Researcher: The target is a DUF1883 domain-containing protein from Marispirochaeta, possibly just one domain of it.

Target sequence: MNFLHYTIRSGPDTIIRVNIDRRANIRLMDELNYHKYKMKKRYSFVGGLYDPPRAELRPLRQGEWHIVVDLEGLDGDVHAFVDLLRM

Starting minibinder: KPTYVEPTFESKKSLIKQIEFAVKGLKELGKSIKLTITIKDRDDEDGEPVDTKTYYLNPGETDKVVEKLEEFLKEKKVDDDDYIYVLLEEEN

Backbone model:
């Protein structure tokens, strides 16, 4: 199954808005946990299952963050874009 | 400070639909768009891009983004096996 992947560099002064057109899983991971995710190991993330039109996520610290959007085995496609709000 | 997003796409159809959704959302926000399209050879992922094209689109022009993307892909004879990297940036 395909997923959408976004990379941003931000910190706790930023709200990440992930805009979606259907119910989807959205996971925010730091660099270490994204590597674990790709290797199918145990990993930590912020997020979960969200309904449209958007999810708001906040990085725990300054750094490079990965956002993964997928349907967890459900049929169809999800479309998304990411927008940042500075506080 | 511009919003920075780097999506990865596996097919031409999926790319077009993602861009349409993003453009619609950014148009509703009244923002100008910098669209950068980069084509990479799938056999040379670490090398320089095969081609790169940048478009600057005002809110009134965002409806034409798909047409511009399709023209670029046709001009370069891009097939479904090439890696297409698209960067959409908000312009202030």
């Amino acid at each position: 199954m395909n997923f959408l992947h976004y990379t941003i560099r931000s910190g706790p002064d930023t709200i990440i808005r992930v805009n979606i057109d259907r119910r989807a899983n959205i996971r925010l991971m730091d660099e270490l946990n994204y590597h674990k995710y790709k290797m199918k190991k145990r990993y930590s993330f912020v997020g979960g299952l969200y309904d449209p039109p958007r999810a708001e996520l906040r990085p725990l610290r300054q750094g490079e963050w990965h956002i993964v959007v997928d349907l967890e085995g459900l049929d169809g496609d999800v479309h998304a874009f990411v927008d940042l709000l500075r506080m | 400070k511009p919003t920075y997003v780097e999506p990865t796409f596996e097919s031409k159809k999926s790319l077009i639909k993602q861009i349409e959704f993003a453009v619609k959302g950014l148009k509703e926000l009244g923002k100008s768009i910098k669209l950068t399209i980069t084509i990479k050879d799938r056999d040379d992922e670490d090398g320089e891009p095969v081609d790169t094209k940048t478009y600057y689109l005002n809110p009134g022009e965002t409806d034409k983004v798909v047409e511009k993307l399709e023209e670029f892909l046709k001009e370069k004879k891009v097939d479904d096996d090439d890696y297409i990297y698209v960067l959409l940036e908000e312009e202030n």

Modeller: All structures and binding effects here are computational predictions, not laboratory measurements.

Researcher: How does Y4W+K17L in the binder change affinity for the target?

Modeller: It probably lowers it. Loop residue 4 gains a larger ring and first-helix residue 17 loses its charge. Neither the start nor this variant docks reliably, so contacts cannot explain the drop.

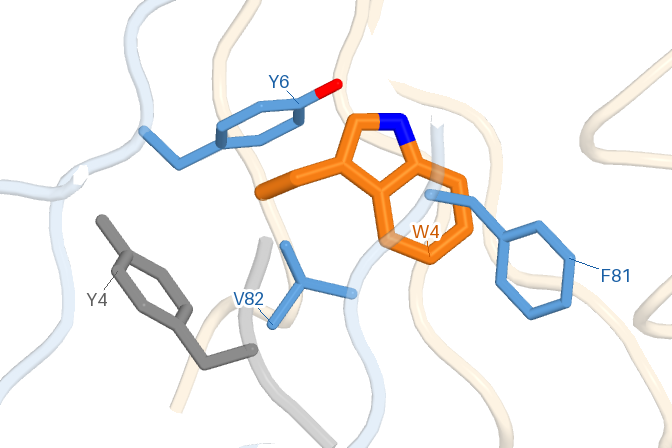
Y4W near target Tyr6, Phe81 and Val82, with the old binder overlaid on the new pose (old side chain gray, new orange, target residues blue). Throughout, dashed lines are the polar contacts of just the one model drawn; a bond that most other predictions lack is treated as absent in the text.

Researcher: Could Y4G+L29A cost the binder some grip?

Modeller: Yes, the predicted grip loosens. The edits remove a ring from the loop and trim a hydrophobic side chain on the first helix. The binding position remains uncertain, and their effects cannot be separated.

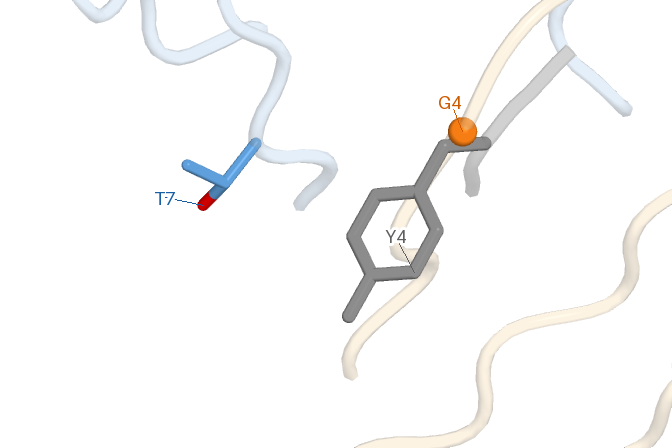
Y4G beside target Thr7.

Researcher: How does L29R compare with the running best in affinity?

Modeller: It is predicted to fall short. A long, charged side chain replaces leucine, again without a trustworthy pose to show why that hurts. The start remains the running best.

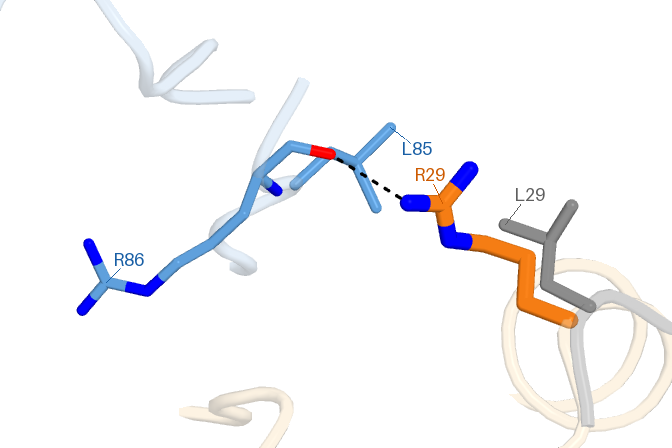
L29R near target Leu85 and Arg86, with the old binder overlaid on the new pose.

Researcher: What does Q18N+E89Y do to affinity?

Modeller: It probably raises it greatly, and a well-defined complex appears. On the binder's first helix, Asn18 rests against target His79 and hydrogen-bonds to the backbone of Ala80. On its fourth strand, Tyr89 lies against target Asp83. The shorter amide may fit the backbone better, and losing Glu89 may relieve repulsion from Asp83. Neither edit can be credited alone, and both carry forward.

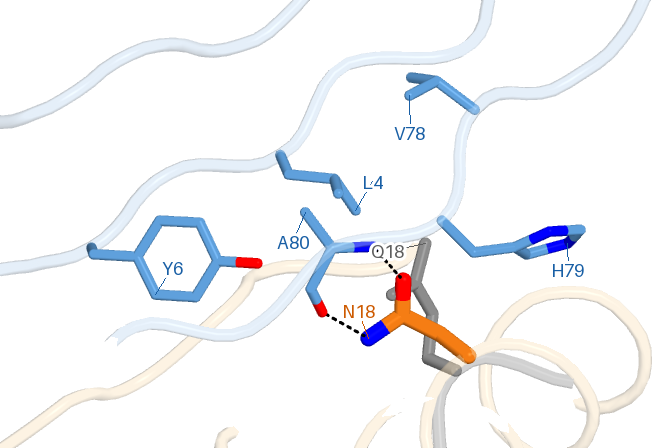
Q18N among target Leu4, Tyr6, Val78, His79 and Ala80.

Researcher: Could S14Q+L29Y weaken the hold?

Modeller: Yes, the modelled hold weakens sharply and the pose becomes unreliable. Both sites are on the first helix. In the running best, binder Ser14 makes no consistent contact, while Leu29 sits against target Phe81. Tyrosine may be too bulky there, though this pair cannot establish that.

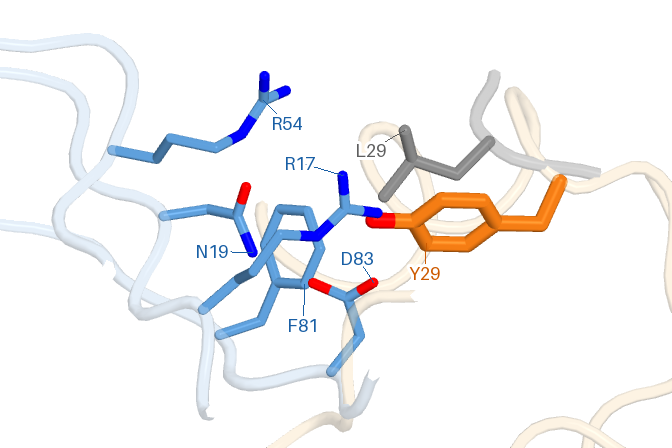
L29Y near target Arg17, Asn19, Phe81 and Asp83, overlaid on the earlier design's pose.

Researcher: How does P7G measure up against the running best?

Modeller: It outperforms it in predicted affinity and is kept. Pro7, in the binder's first strand, leans on target Tyr6, whereas glycine only grazes His5 and Tyr6. However, binder Glu6 gains a backbone hydrogen bond with target Thr7, Val5 reaches target Leu84, and Asn18 reaches target Leu4. Proline restricts the backbone and has no amide hydrogen, so removing it plausibly lets the two strands pair.

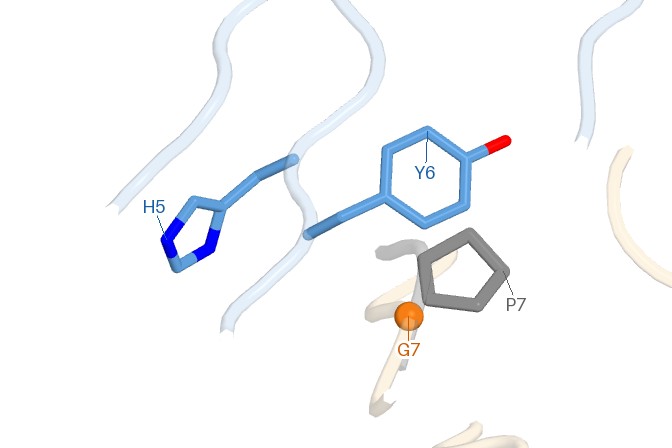
P7G beside target His5 and Tyr6.

Researcher: How does S14Q alone affect affinity?

Modeller: It probably leaves it unchanged, so Ser14 stays. The serine now brushes target Leu4, while glutamine packs against it and hydrogen-bonds to the backbone of target Phe3, with no evident benefit. That points to L29Y as the likelier cause of the earlier loss, although the background differs.

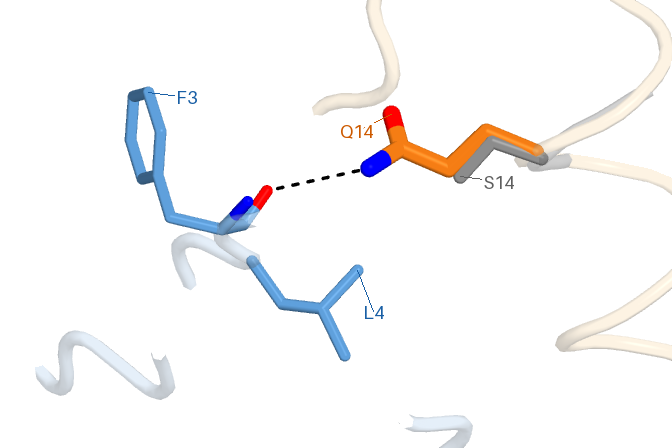
S14Q beside target Phe3 and Leu4.

Researcher: Could T3Q loosen the grip?

Modeller: No, the computed grip stays about as before. Thr3, in the binder's opening loop, already touches target Leu84 and hydrogen-bonds to Arg86. Glutamine keeps both, packs along Arg86 and adds a hydrogen bond to target Thr14. Such bonds may gain little over bonds to water. The running best stands.

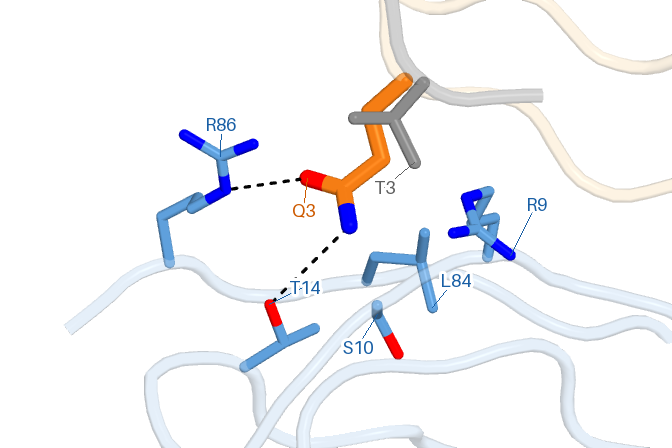
T3Q near target Arg9, Thr14, Leu84 and Arg86.

Researcher: How does Y4I compare with the running best?

Modeller: It matches it closely in predicted affinity and is not kept. Binder Tyr4 only skims target Thr7, Ile8 and Arg9, and isoleucine skims the first two. Binder Val5 loses its contact with target Leu84 at little apparent cost. The ring seems dispensable.

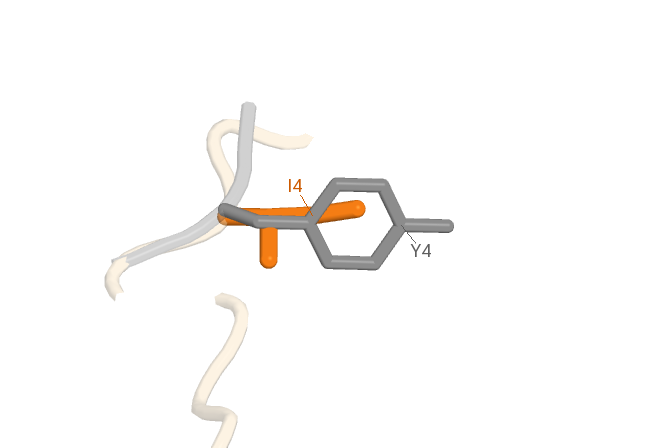
Y4I, with no target residue close enough to draw.

Researcher: What happens to affinity with G7P+T62L+Y89E?

Modeller: It probably falls steeply, and the docking becomes uncertain. Proline returns to the binder's pairing strand. Glutamate replaces Tyr89, which in the running best packs against target Val82 and hydrogen-bonds to its backbone. Binder Thr62 is a loop residue without a regular target contact. The two reversions are the natural suspects, but the blame cannot be divided.

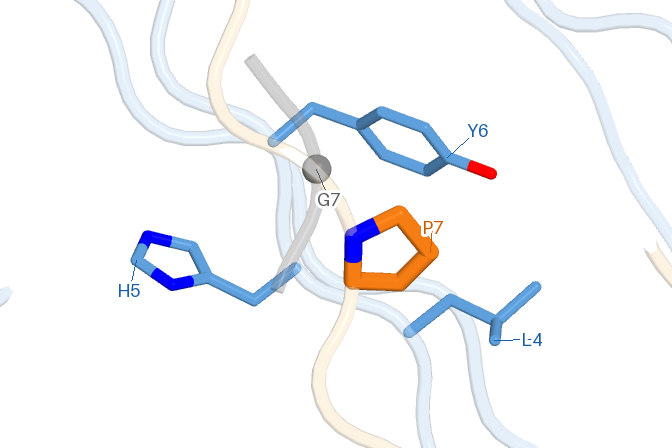
G7P beside target Leu4, His5 and Tyr6.

Researcher: Could F21N cost some grip?

Modeller: Yes, the predicted loss is large, and no dependable pose remains. Phe21, on the binder's first helix, spans target Asn19, Ile20 and Asp21 on one side and His79, Ala80 and Phe81 on the other. A small polar amide presumably cannot cover that surface as the broad, hydrophobic ring does.

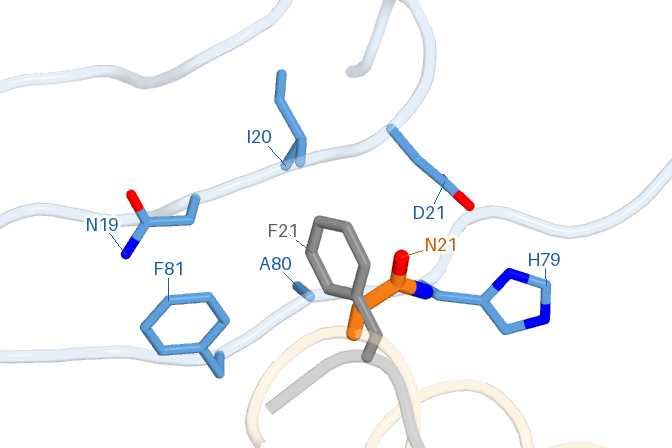
F21N near target Asn19, Ile20, His79 and Phe81, overlaid on the earlier design's pose.

Researcher: Where does T3Q+Y4P+E6K stand against the running best?

Modeller: It comes out ahead in predicted affinity, and all three edits carry forward. The contacts do not explain why. Binder Gln3 only grazes target Arg9, Leu84 and Arg86, Pro4 remains peripheral, and Lys6 keeps the backbone bond to target Thr7. T3Q alone makes no clear difference, so loop stiffening by proline or the charge reversal may contribute.

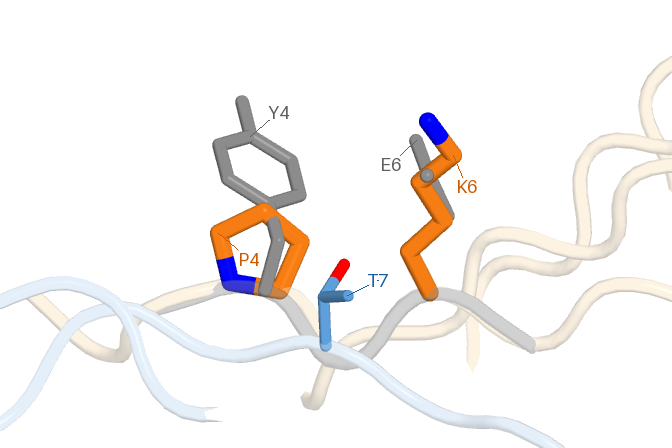
E6K and Y4P beside target Thr7.

Researcher: How does P2L+Q3E change affinity?

Modeller: It probably leaves it much the same, so neither edit stays. Binder Pro2 just brushes target Arg86, while leucine packs against Leu84 and Arg86. Binder Glu3 settles against target Arg9 without a salt bridge. Extra packing from this loop again brings no clear gain.

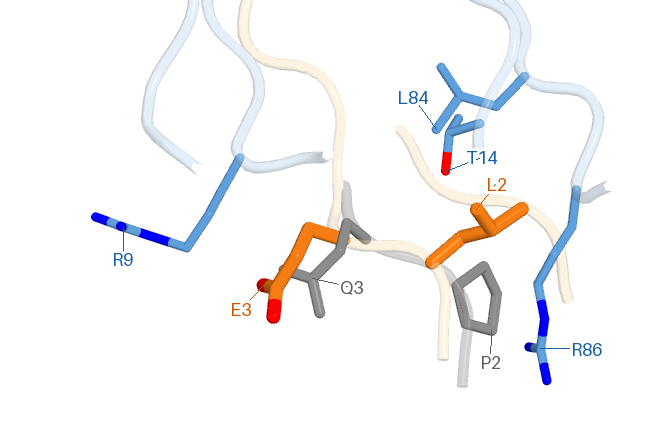
Q3E and P2L near target Arg9, Thr14, Leu84 and Arg86.

Researcher: Could K6L+N18G weaken the hold?

Modeller: Yes, the modelled hold is far weaker, with no reliable placement. Glycine removes the binder side chain that touches target Leu4 and His79 and bonds to the Ala80 backbone, and it may destabilize the helix. Leucine could in principle keep Lys6's backbone bond to target Thr7, so N18G is the likelier cause, though it is not isolated.

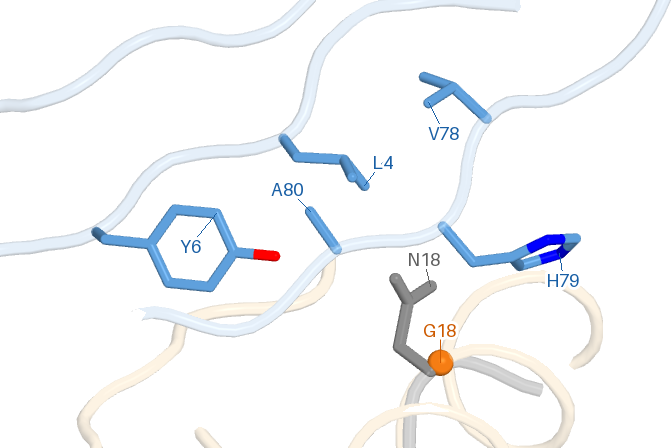
N18G among target Leu4, Tyr6, Val78, His79 and Ala80.

Researcher: How does K6H+G7H+F21Q compare with the running best?

Modeller: It falls far short in predicted affinity and has no settled pose. Histidines enter the binder strand that runs along target His5 to Thr7, and an amide again replaces the ring of binder Phe21. Given F21N, losing that ring could be enough, so little can be said about the histidines.

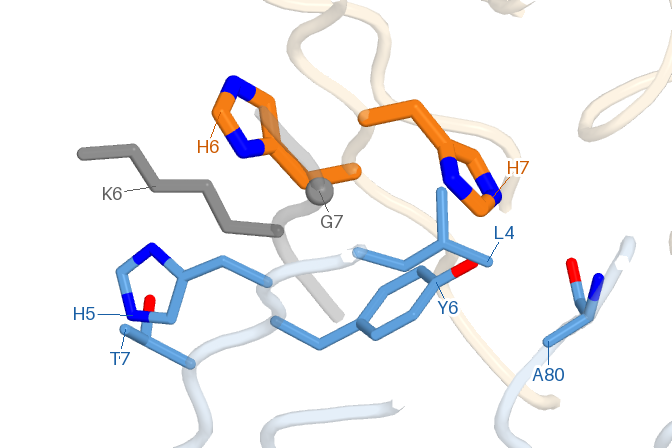
K6H and G7H near target His5, Tyr6 and Thr7, overlaid on the earlier design's pose.

Researcher: What does I33V do to affinity?

Modeller: It probably raises it, giving a new running best. Neither side chain at this position in the binder's second strand contacts the target consistently. Yet binder Lys31 now packs against target Asp83, and both Lys31 and Glu91 hydrogen-bond to the backbone of target Leu84. Removing a methyl group may let this part of the binder settle closer.

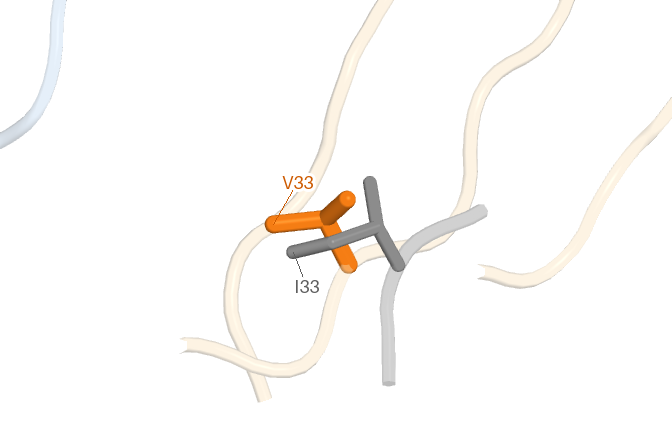
I33V, with no target residue close enough to draw.

Researcher: Could G25N cost some grip?

Modeller: Yes, the computed grip loosens. Gly25, on the binder's first helix, lightly touches target Phe81. Asparagine packs against Phe81 and Asn19, and binder Tyr89 also reaches Phe81. But binder Leu29 loses that ring, and Lys31 loses its packing on target Asp83 and its bond to Leu84. The added side chain may wedge the surfaces apart, so glycine stays.

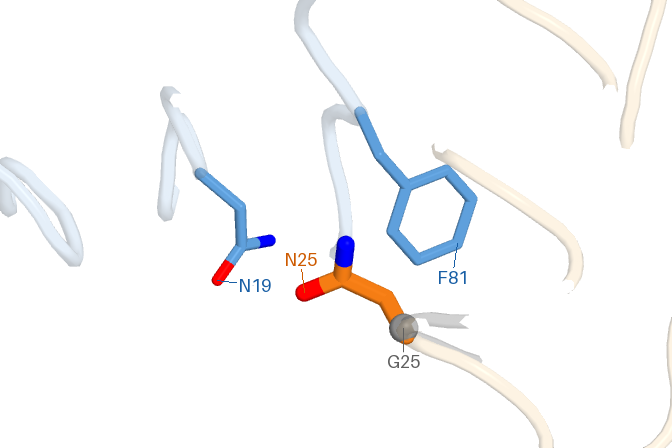
G25N beside target Asn19 and Phe81.

Researcher: How does A22I fare against the running best?

Modeller: It is predicted to bind less well. Both alanine and isoleucine touch target Phe81 from the first helix, but with isoleucine, binder Leu26 and Leu29 lose that ring and Lys31 stops packing on target Asp83. Binder Gln3 gains target Leu84 and Tyr89 gains target Tyr6, apparently without compensating. The branched side chain probably crowds its neighbours away from Phe81.

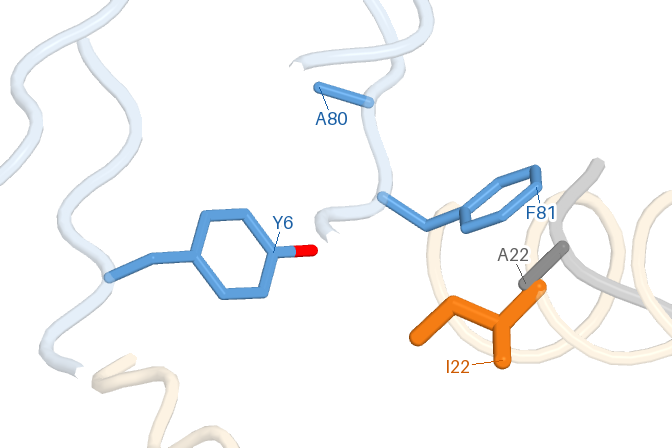
A22I near target Tyr6, Ala80 and Phe81.

Researcher: How does P2I+F21L+E91V change affinity?

Modeller: It probably lowers it greatly. Binder residue 2 has no lasting contact either way. Leu21 keeps target His79, Ala80 and Phe81 but misses Asn19, Ile20 and Asp21. On the fourth strand, Val91 removes a negative charge near target Asp83, but the bond to the Leu84 backbone goes too. Binder Leu29 also leaves Phe81 and Lys31 stops packing on Asp83, while Tyr89 gains Phe81. The smaller footprint at 21 and the lost bond could both matter.

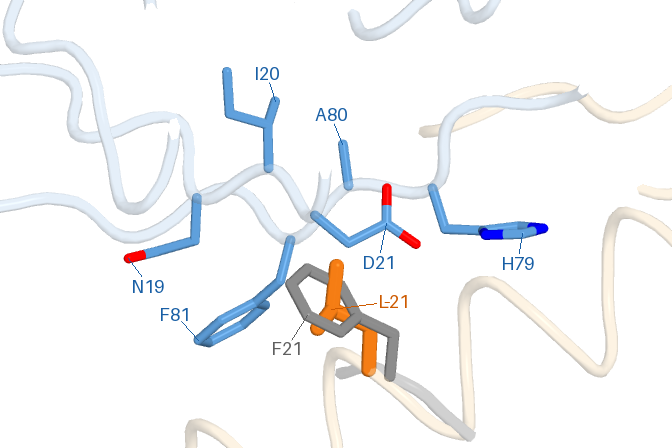
F21L among target Asn19, Ile20, Asp21, His79, Ala80 and Phe81.

Researcher: Which design is best overall, and what does this target want?

Modeller: The best carries T3Q+Y4P+E6K+P7G+Q18N+I33V+E89Y. It has a confidently modelled interface and is predicted to bind far better than the start.

Final sequence: KPQPVKGTFESKKSLIKNIEFAVKGLKELGKSVKLTITIKDRDDEDGEPVDTKTYYLNPGETDKVVEKLEEFLKEKKVDDDDYIYVLLYEEN

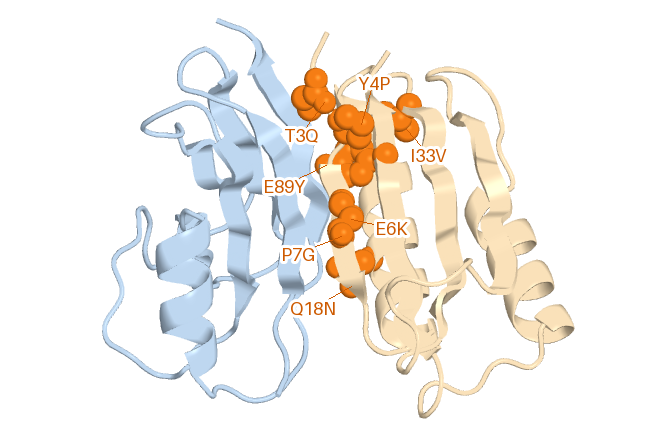
The final complex, with the target pale blue, the binder pale orange and side chains that differ from the start as orange spheres.

Modeller: The predictions favor a binder strand paired with the target's, with Lys6 and Thr8 making backbone bonds to target Thr7 and His5. Glycine suits binder position 7 better than proline, and hydrophobic Val5 and Phe9 both lie against target Tyr6.

On the helix, they favor a short amide at 18 for the target's Ala80 backbone and an aromatic ring at 21 reaching from target Asn19 to Phe81. Around Phe81, small binder residues at 22 and 25 seem to leave room for Leu26 and Leu29.

Further along, they favor binder Tyr89 against target Val82, Lys31 in a salt bridge with target Asp83, and both Lys31 and Glu91 bonding to the target's Leu84 backbone, apparently helped by valine at 33.

They argue against shrinking Phe21 or making it polar, enlarging 22 or 25, replacing Leu29 and, less certainly, putting glycine at 18 or glutamate at 89. Added contacts from binder positions 2, 3 and 14 bring little predicted benefit.